# Variants of a minibinder against a bacterial nucleotidyltransferase

Target, a bacterial nucleotidyltransferase: MLYLTPLERALNRLKEGWTRYLAHPDDEQLRDGLIQRFEFTYELSHKTLKRFLEANSASPEEYDRMGFPDMIRSANEAGLLKSAWPQWSVFRKMRNLTSHTYNEATAKQVVATIPDFTAEAEFLLATLKERIA

Starting binder: EDEDEFKYKIVEVDGKKFRVSQLMDMITVTDQENKLDGLSIPLPNDPARSFGSFNKKTGEISDLNSSDYKIKEDKEEEAIELFKKVLKEFDKLN

Computed backbone of the complex, before any changes:
Amino acid sequence: MLYLTPLERALNRLKEGWTRYLAHPDDEQLRDGLIQRFEFTYELSHKTLKRFLEANSASPEEYDRMGFPDMIRSANEAGLLKSAWPQWSVFRKMRNLTSHTYNEATAKQVVATIPDFTAEAEFLLATLKERIA
Amino acid sequence: EDEDEFKYKIVEVDGKKFRVSQLMDMITVTDQENKLDGLSIPLPNDPARSFGSFNKKTGEISDLNSSDYKIKEDKEEEAIELFKKVLKEFDKLN
């Protein structure tokens, strides 16, 4: 069974973090917290998407071997994503930067991506809710 | 509503550092230092290492083989053992 509540809650906390960040853009703790919320929401979006595709596939084991670009293409073709691979490649690059120690310039790059990612995650969540209903 | 508090910590187990994040019942673990080389095969063009996920409500450990990396077939039990140690250390801090 596909469980959407964690993704929904993570997305809400990401949006809250964005609002707090905009009010205090020089607060490094708020910025770092926002980036952590992006990382977490990205991971849940990715995992939830993969599970949905597996549950609706005749060959679920293919998704264990499928590269990320191919999974995004399949999801976009199924109408689950607002954007295609070029945009998702940016989200993936930014997510990868959060997995390592990063400097202020890198943190700003990640933060700049968050509004577009948030819109994508909102679209995914809304679409999955419709497909599961 | 305070049940939605986002938490994260850096956890060290067996000389390796992991970023562990939690919201509600969902926990995700990221290899902070890309030091799962003995256990995993990184996927091309993606150095990020999402090590796995845990659902506290169901007890499910998942996503050990993900689009970010693949655990070596002969190392799956060892990877699960390490993941459980990381969860135990995270629980001690909370």
């Amino acid at each position: 069974m596909l469980y959407l509540t964690p993704l929904e809650r993570a997305l809400n906390r990401l949006k809250e973090g964005w609002t707090r960040y905009l009010a205090h853009p020089d607060d490094e703790q708020l910025r770092d917290g926002l980036i952590q919320r992006f990382e977490f929401t990205y991971e849940l979006s990715h995992k939830t998407l993969k599970r949905f595709l597996e549950a609706n596939s005749a060959s679920p084991e293919e998704y264990d071997r499928m590269g990320f670009p191919d999974m995004i293409r399949s999801a976009n073709e199924a109408g689950l994503l607002k954007s295609a691979w070029p945009q998702w490649s940016v989200f993936r690059k930014m997510r990868n930067l959060t997995s390592h120690t990063y400097n202020e310039a890198t943190a700003k790059q990640v933060v700049a991506t968050i509004p577009d990612f948030t819109a994508e995650a909102e679209f995914l969540l809304a679409t999955l809710k419709e497909r599961i209903a | 509503e305070d049940e939605d508090e986002f938490k994260y910590k850096i956890v060290e187990v067996d000389g390796k550092k992991f970023r562990v994040s939690q919201l509600m019942d969902m926990i995700t673990v990221t290899d902070q230092e890309n030091k799962l080389d003995g256990l995993s095969i990184p996927l091309p063009n993606d150095p990020a290492r999402s090590f796995g996920s845990f659902n506290k409500k169901t007890g499910e450990i998942s996503d050990l083989n993900s689009s970010d990396y693949k655990i070596k077939e002969d190392k799956e039990e060892e990877a699960i053992e390490l993941f459980k140690k990381v969860l135990k250390e995270f629980d001690k801090l909370n």

All structures and outcomes reported here were computed predictions, and none was measured.

## Trial 1: D4Q, S21F and T30Q

Predicted affinity after D4Q, S21F and T30Q was greatly reduced. In the starting binder, D4 had formed a salt bridge with target R9, S21 had rested against target F40, and T30 had hydrogen-bonded to target E39 and R95. The variant could not be placed reliably, so lost charge pairing and crowding at F40 were only possible causes. The starting binder remained the parent sequence.

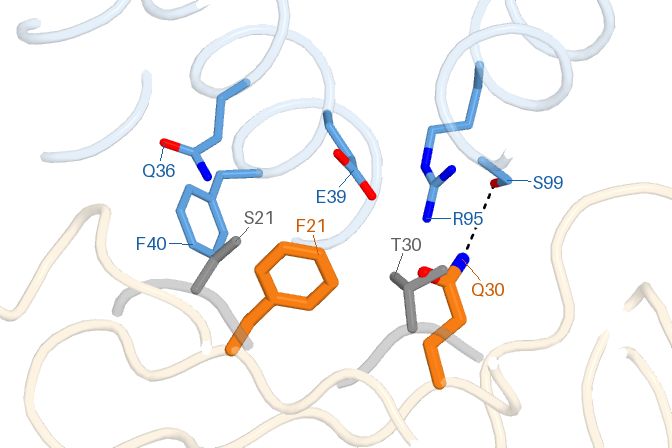
T30Q and S21F near target E39, F40 and R95, with old side chains gray, new ones orange and target residues blue. Each close-up shows one of several predicted models, with close polar atoms joined by dashes; the text goes by what most predictions agree on, which may be fewer bonds.

## Trial 2: M24D and T28R

Versus the parent sequence, M24D with T28R was predicted to bind far worse. Binder M24 had lain against target R9, and T28, on strand 3, against target F40. No dependable complex emerged. A long, charged arginine may have suited the aromatic F40 poorly, although the edits were not separated. Both were dropped.

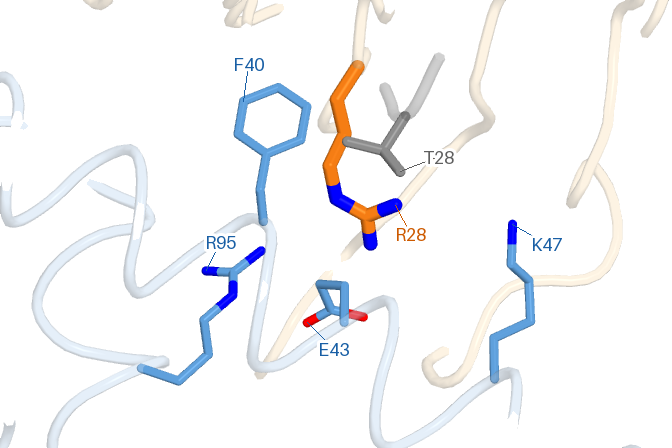
T28R with target F40, E43, K47 and R95.

## Trial 3: M24G and T28I

In the modelled complex, the M24G and T28I variant bound more favorably than the parent sequence. Glycine in the binder loop gave up most of the contact with target R9, while I28 reached beyond target F40 to E43 and L44. The larger nonpolar side chain plausibly covered this helical patch better, offsetting hydrogen bonds lost by binder T30, S50 and S53, but neither edit was tested alone. Both were carried forward.

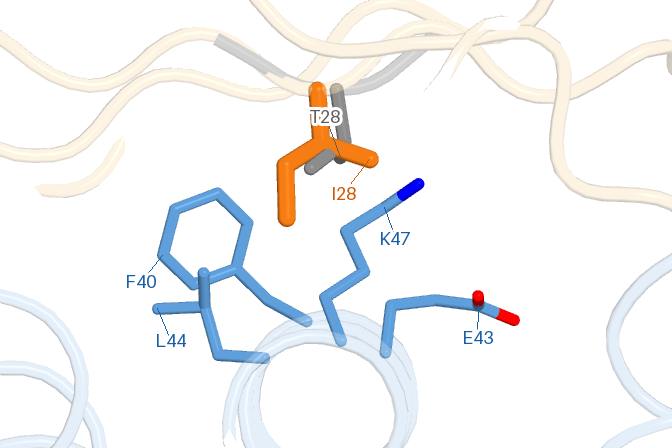
T28I with target F40, E43, L44 and K47.

## Trial 4: L23A, N45K and G52V

Together, L23A, N45K and G52V sharply lowered predicted affinity. Binder L23, on strand 2, had nestled among target R9, A10, R13 and F40, whereas binder N45 and G52 had only grazed the target. Shortening the leucine was a reasonable suspect, but the variant's placement was too uncertain to show a cause. None of the edits was kept.

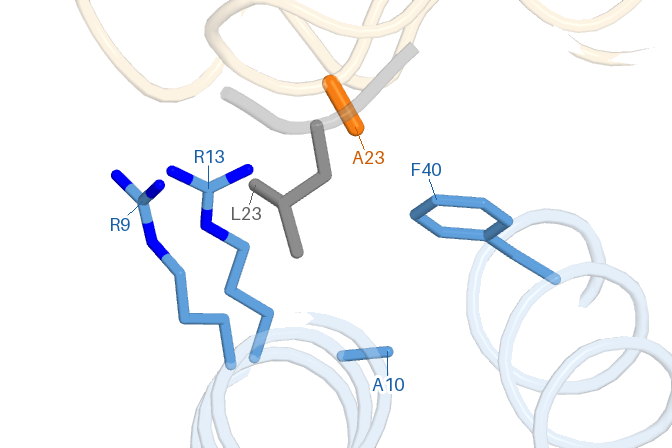
L23A with target R9, A10, R13 and F40.

## Trial 5: K70H

Computed affinity after K70H was essentially unchanged. Binder K70, on strand 7, had just brushed target D64, and histidine found no consistent partner. The position appeared peripheral, and the parent sequence retained lysine.

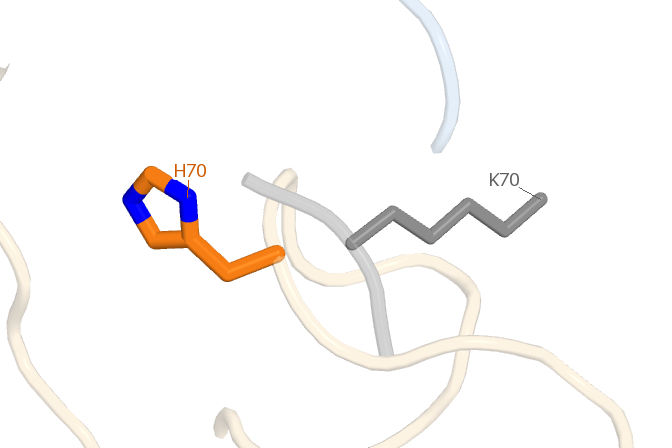
K70H, with the old binder laid onto the new pose and no target residue near enough to draw.

## Trial 6: F6L and S21T

Compared with the parent sequence, F6L with S21T was predicted to bind worse. Binder L6 still met target Q36, R37 and F40, and T21 still met F40. Nearby, however, binder R19 lost its hold on target Q36, and binder Y8 left target G33. The altered shapes may have disturbed these neighbors. Neither edit was kept.

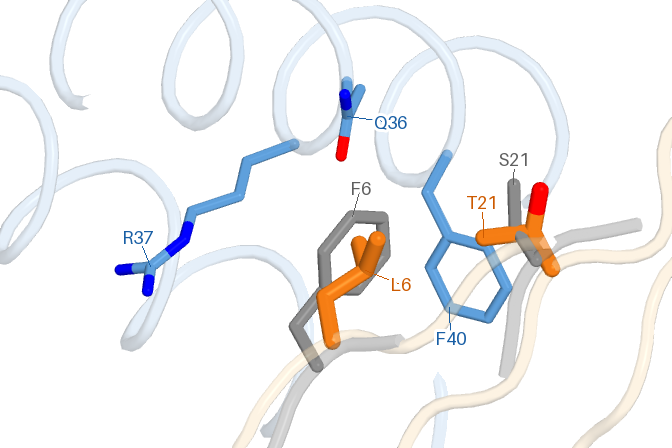
F6L and S21T with target Q36, R37 and F40.

## Trial 7: D63W, N65K and S66Y

In simulation, the D63W, N65K and S66Y variant bound far less favorably than the parent sequence. Binder D63 had leaned on target K47 and paired with R51, while its loop neighbors N65 and S66 made only glancing contacts. Removing an acid and adding a lysine beside this basic patch may have been costly, as may the added bulk, but there was no trustworthy structure to check. The loop stayed as it was.

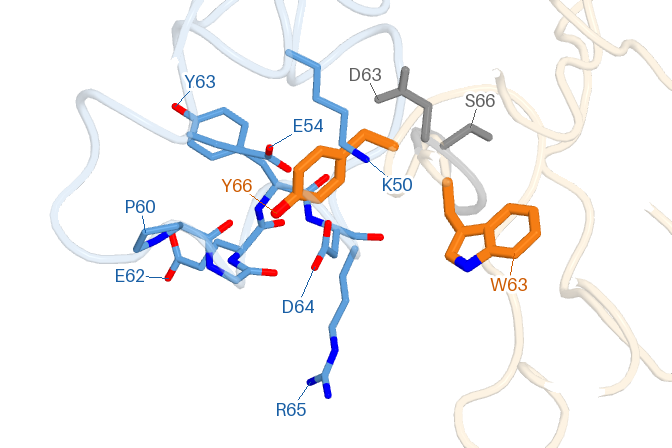
S66Y and D63W, laid onto the earlier design's pose, near target K50, E54, D64 and R65.

## Trial 8: F6L, R19E and R49T

Combining F6L, R19E and R49T left predicted affinity about the same. Binder L6 kept the phenylalanine's partners. On strand 2, R19 had bonded to target Q36, E39 and the T98 backbone; E19 instead formed a salt bridge with target R95 but sat near the like-charged E39. R49T removed both packing and a like-charge approach to target R95. Gains and losses may have cancelled.

The result also pointed toward S21T as the liability in trial 6, unless the other edits here masked a cost of F6L. The parent sequence was retained.

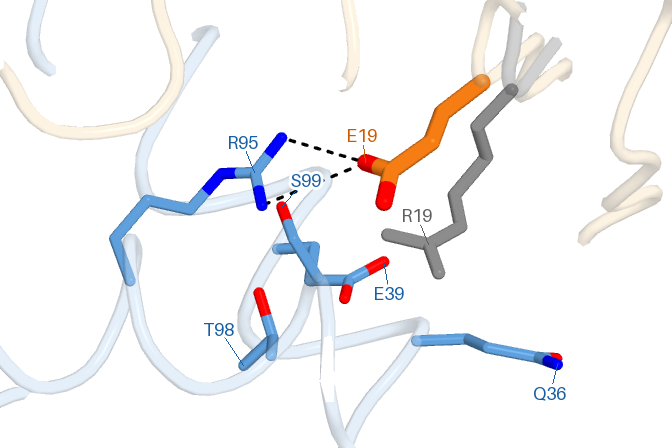
R19E with target Q36, E39, R95 and T98.

## Trial 9: S21D and I28T

Expected affinity after S21D and I28T was greatly reduced. Binder S21 and I28 had both touched target F40, with I28 also covering E43 and L44. The variant had no credible docked arrangement. Because the starting binder had docked with T28, suspicion fell on placing an aspartate against the aromatic ring, perhaps compounded by thinner packing. Both edits were discarded.

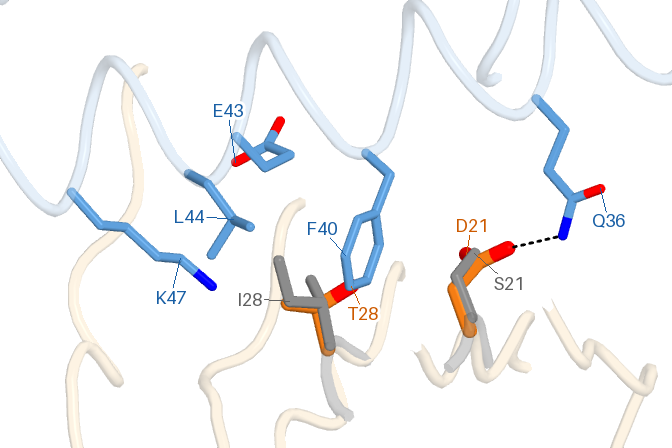
I28T and S21D with target F40, E43 and L44.

## Trial 10: Y8S

Versus the parent sequence, Y8S was predicted to bind better. On binder strand 1, tyrosine had contacted target G33 and Q36, and serine kept only Q36. Binder R19 also lost its hydrogen bond to target Q36, and binder L43 its contact with target R65. These losses did not explain the improvement. Y8S was carried forward.

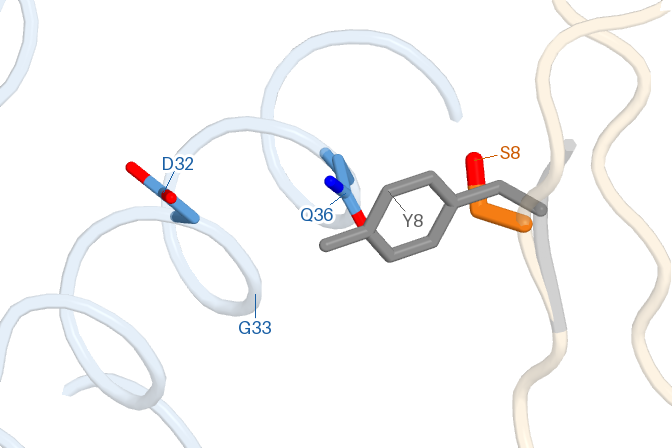
Y8S with target D32, G33 and Q36.

## Trial 11: Q32L

In the modelled complex, the Q32L variant bound about as favorably as the parent sequence. The binder's loop glutamine had skimmed target E39 and S99, and leucine settled against S99. Target E39 gained packing from binder R19 but lost its hydrogen bond with binder T30, apparently an even trade. The edit was not adopted.

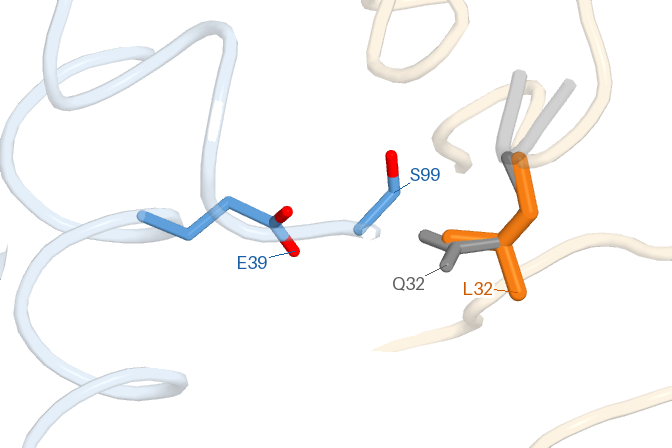
Q32L with target E39 and S99.

## Trial 12: L23Q and Q32T

The pair L23Q and Q32T lowered computed affinity. Binder Q23 stayed against target R9, R13 and F40 and hydrogen-bonded to the R9 backbone, but no longer reached A10. Binder T32 added a backbone hydrogen bond to target H100. The new polar bonds may not have repaid the loss of leucine's nonpolar fit, though Q32T could also have contributed. Neither edit was kept.

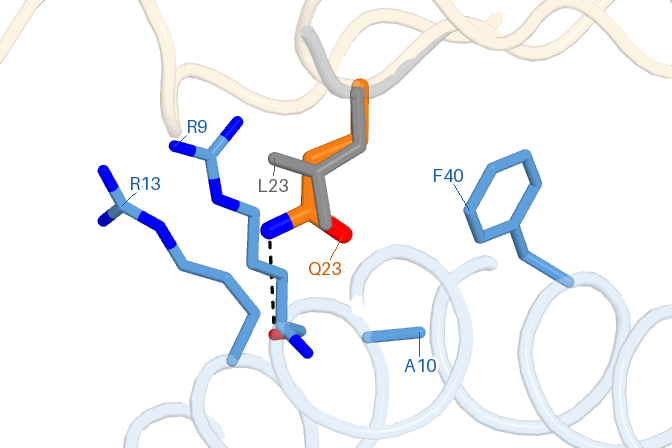
L23Q with target R9, A10, R13 and F40.

## Trial 13: Q32R, L43D and D46G

Predicted affinity after Q32R, L43D and D46G was improved. Binder R32 lay against target S99, while binder position 43 had no steady partner before or after. D46 had formed a salt bridge with target R92 and a hydrogen bond with N96; G46 bonded to R92 through its backbone instead.

Binder P44 and N45 gained backbone hydrogen bonds to target R92 and F68, respectively, and binder M26 reached target K47, although binder T30 and S50 lost hydrogen bonds. Glycine's flexibility may have let the loop backbone approach more closely, but no edit was isolated. All three entered the parent sequence.

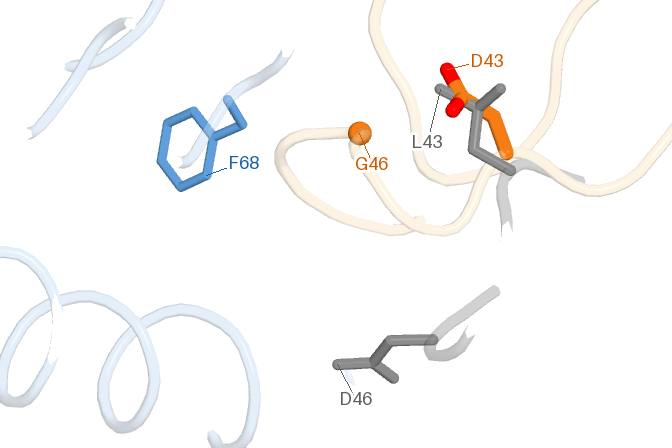
D46G and L43D with target F68, the old binder laid onto the new pose.

## Trial 14: T30I

Relative to the parent sequence, T30I was predicted to bind worse. Both side chains met target E39 from binder strand 3. Elsewhere, the recently gained contacts of binder M26, P44 and N45 disappeared, while binder P47, A48 and S67 made new ones. A larger, nonpolar residue beside the glutamate may have nudged the binder into a poorer fit. Threonine stayed.

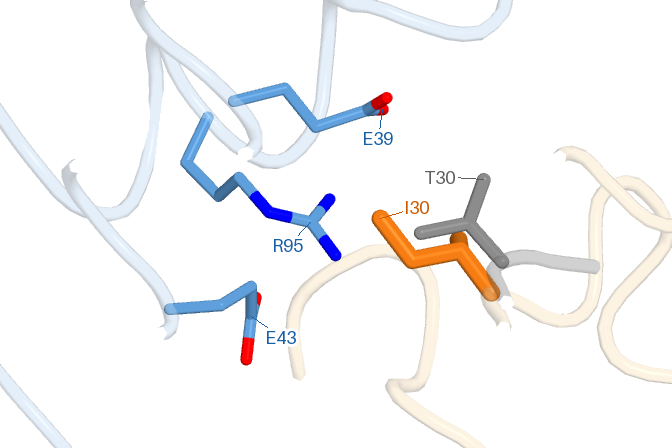
T30I with target E39, E43 and R95.

## Trial 15: F6I and G46W

In simulation, the F6I and G46W variant bound far less favorably than the parent sequence. Binder I6 still touched target Q36, R37 and F40, while W46 pressed against target R92 in place of glycine's backbone hydrogen bond. The binder shifted, and its P44 also lost a bond to R92, although its R32 gained bonds to target S99 and T101. Tryptophan may have been too bulky for the loop, but a cost from F6I could not be excluded. Both were dropped.

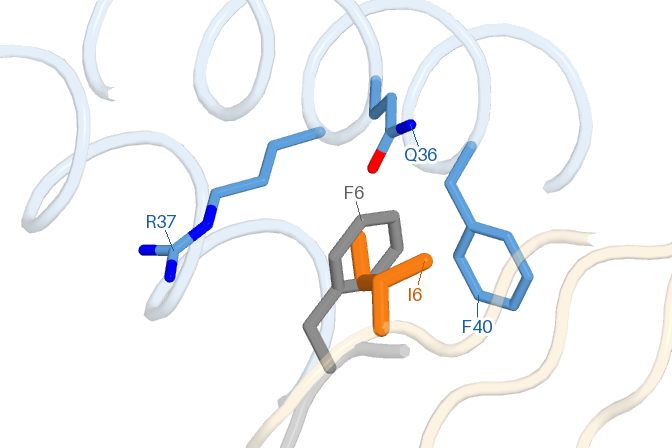
F6I with target Q36, R37 and F40.

## Trial 16: I28H

The I28H edit lowered predicted affinity. Histidine kept contact with target F40 and E43 but lost L44. Binder M26 also left target K47, while binder T30 regained its hydrogen bond to target E39. This single edit supported the inference that position 28 favored a nonpolar side chain able to reach target L44. Isoleucine was retained.

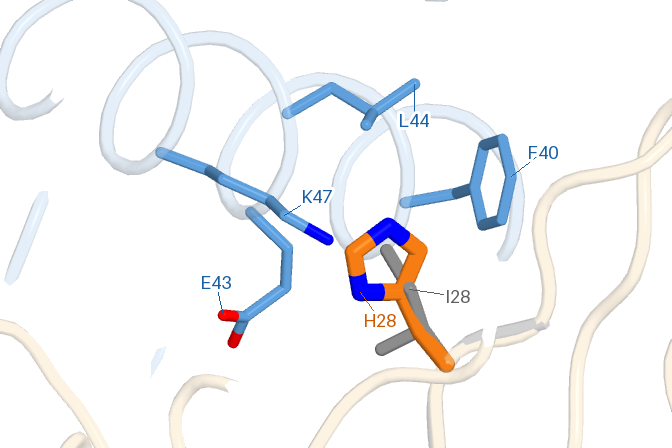
I28H with target F40, E43, L44 and K47.

## Trial 17: A48W

Modelled affinity after A48W was reduced. The binder's loop alanine had fitted against target Y42 and R95. Tryptophan lay on target S99 instead, with a backbone hydrogen bond to R95. The binder moved, and despite some new contacts, its R19, M26 and I28 lost packing on target Q36, K47 and E43, respectively. The space beside Y42 probably could not hold the large ring, and alanine stayed.

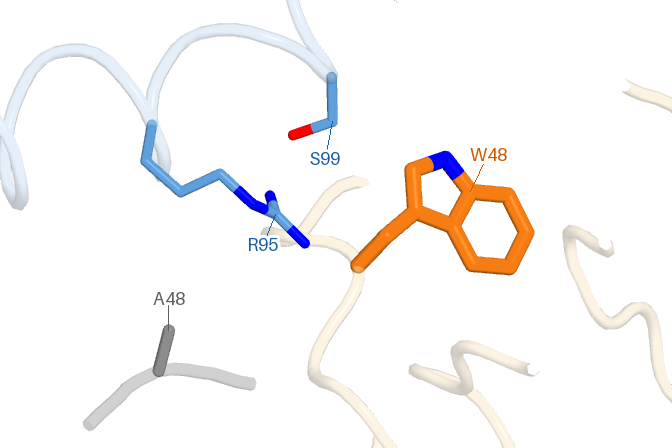
A48W with target R95 and S99, the old binder laid onto the new pose.

## Trial 18: S21K, L23A and S50E

Versus the parent sequence, the S21K, L23A and S50E variant was predicted to bind far worse. Binder K21 added salt bridges to target E39 and E43, though near the like-charged R95, and E50 paired with target K47 where serine had made little contact. However, A23 kept only target F40 among leucine's partners, and the displaced binder's F6 lost target Q36 and R37. New charge pairs apparently could not replace the original packing. The edits were discarded.

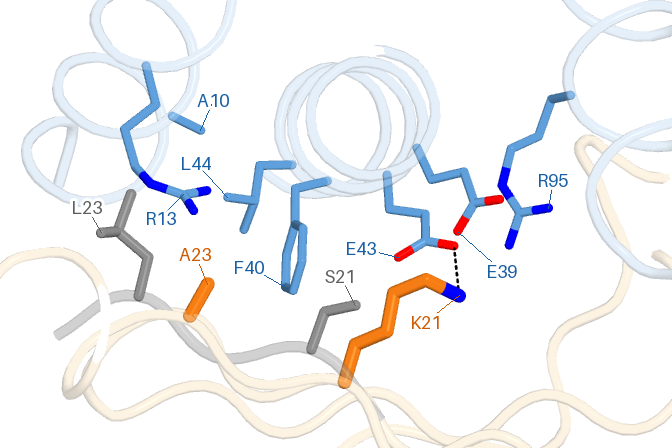
L23A and S21K with target A10, R13, E39, F40 and E43.

## Trial 19: R32K

In the modelled complex, the R32K variant bound about as favorably as the parent sequence. Lysine preserved the contact with target S99 and added hydrogen bonds to the target backbone at T98 and S99. These brought no evident benefit, perhaps because water competed for such bonds. Arginine was retained.

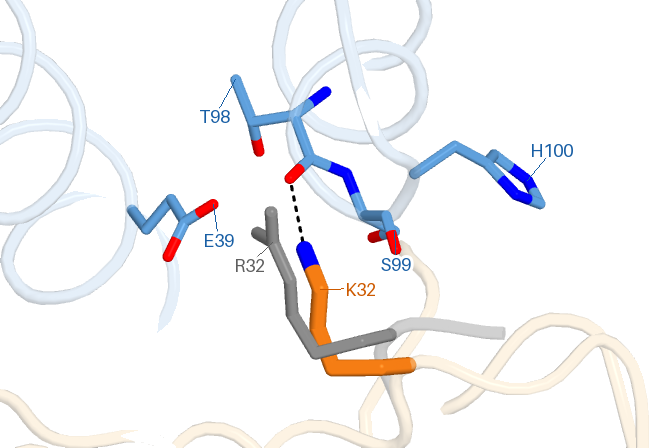
R32K with target E39, T98, S99 and H100.

## The final design and what the target wants

The best design carried Y8S, M24G, T28I, Q32R, L43D and D46G. It was predicted to bind far better than the start, with a confidently modelled interface.

Final binder: EDEDEFKSKIVEVDGKKFRVSQLGDMIIVTDRENKLDGLSIPDPNGPARSFGSFNKKTGEISDLNSSDYKIKEDKEEEAIELFKKVLKEFDKLN

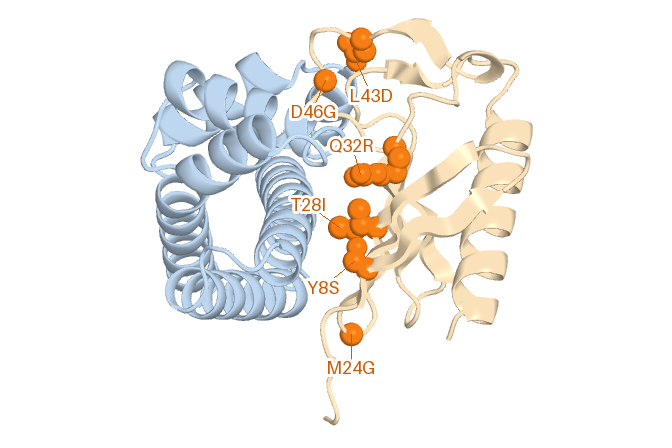
The whole final complex, with the target pale blue, the binder pale orange and side chains that differ from the start as orange spheres.

The predictions favored nonpolar packing around target F40, supplied by binder F6, L23 and I28, with leucine extending to target A10 and isoleucine to target L44. Small polar residues suited the neighboring binder positions: serine at 8 and 21, and threonine at 30.

They also favored a compact binder loop at 44–49, with glycine at 46 and alanine at 48, whose backbone bonded to target Y42, F68, R92, R95 and N96. Acidic binder residues E60 and D63 complemented target R51 and K47, although their individual worth was not tested. Binder positions 32 and 70 tolerated the single edits tried.

The predictions disfavored variants with a shorter or polar residue at 23, a polar or charged one at 28, a larger or charged one at 21, isoleucine at 30, or tryptophan at 46 or 48, though several of these came only in combination. Overall, they favored preserving the fit around target F40 over adding salt bridges or hydrogen bonds at its expense.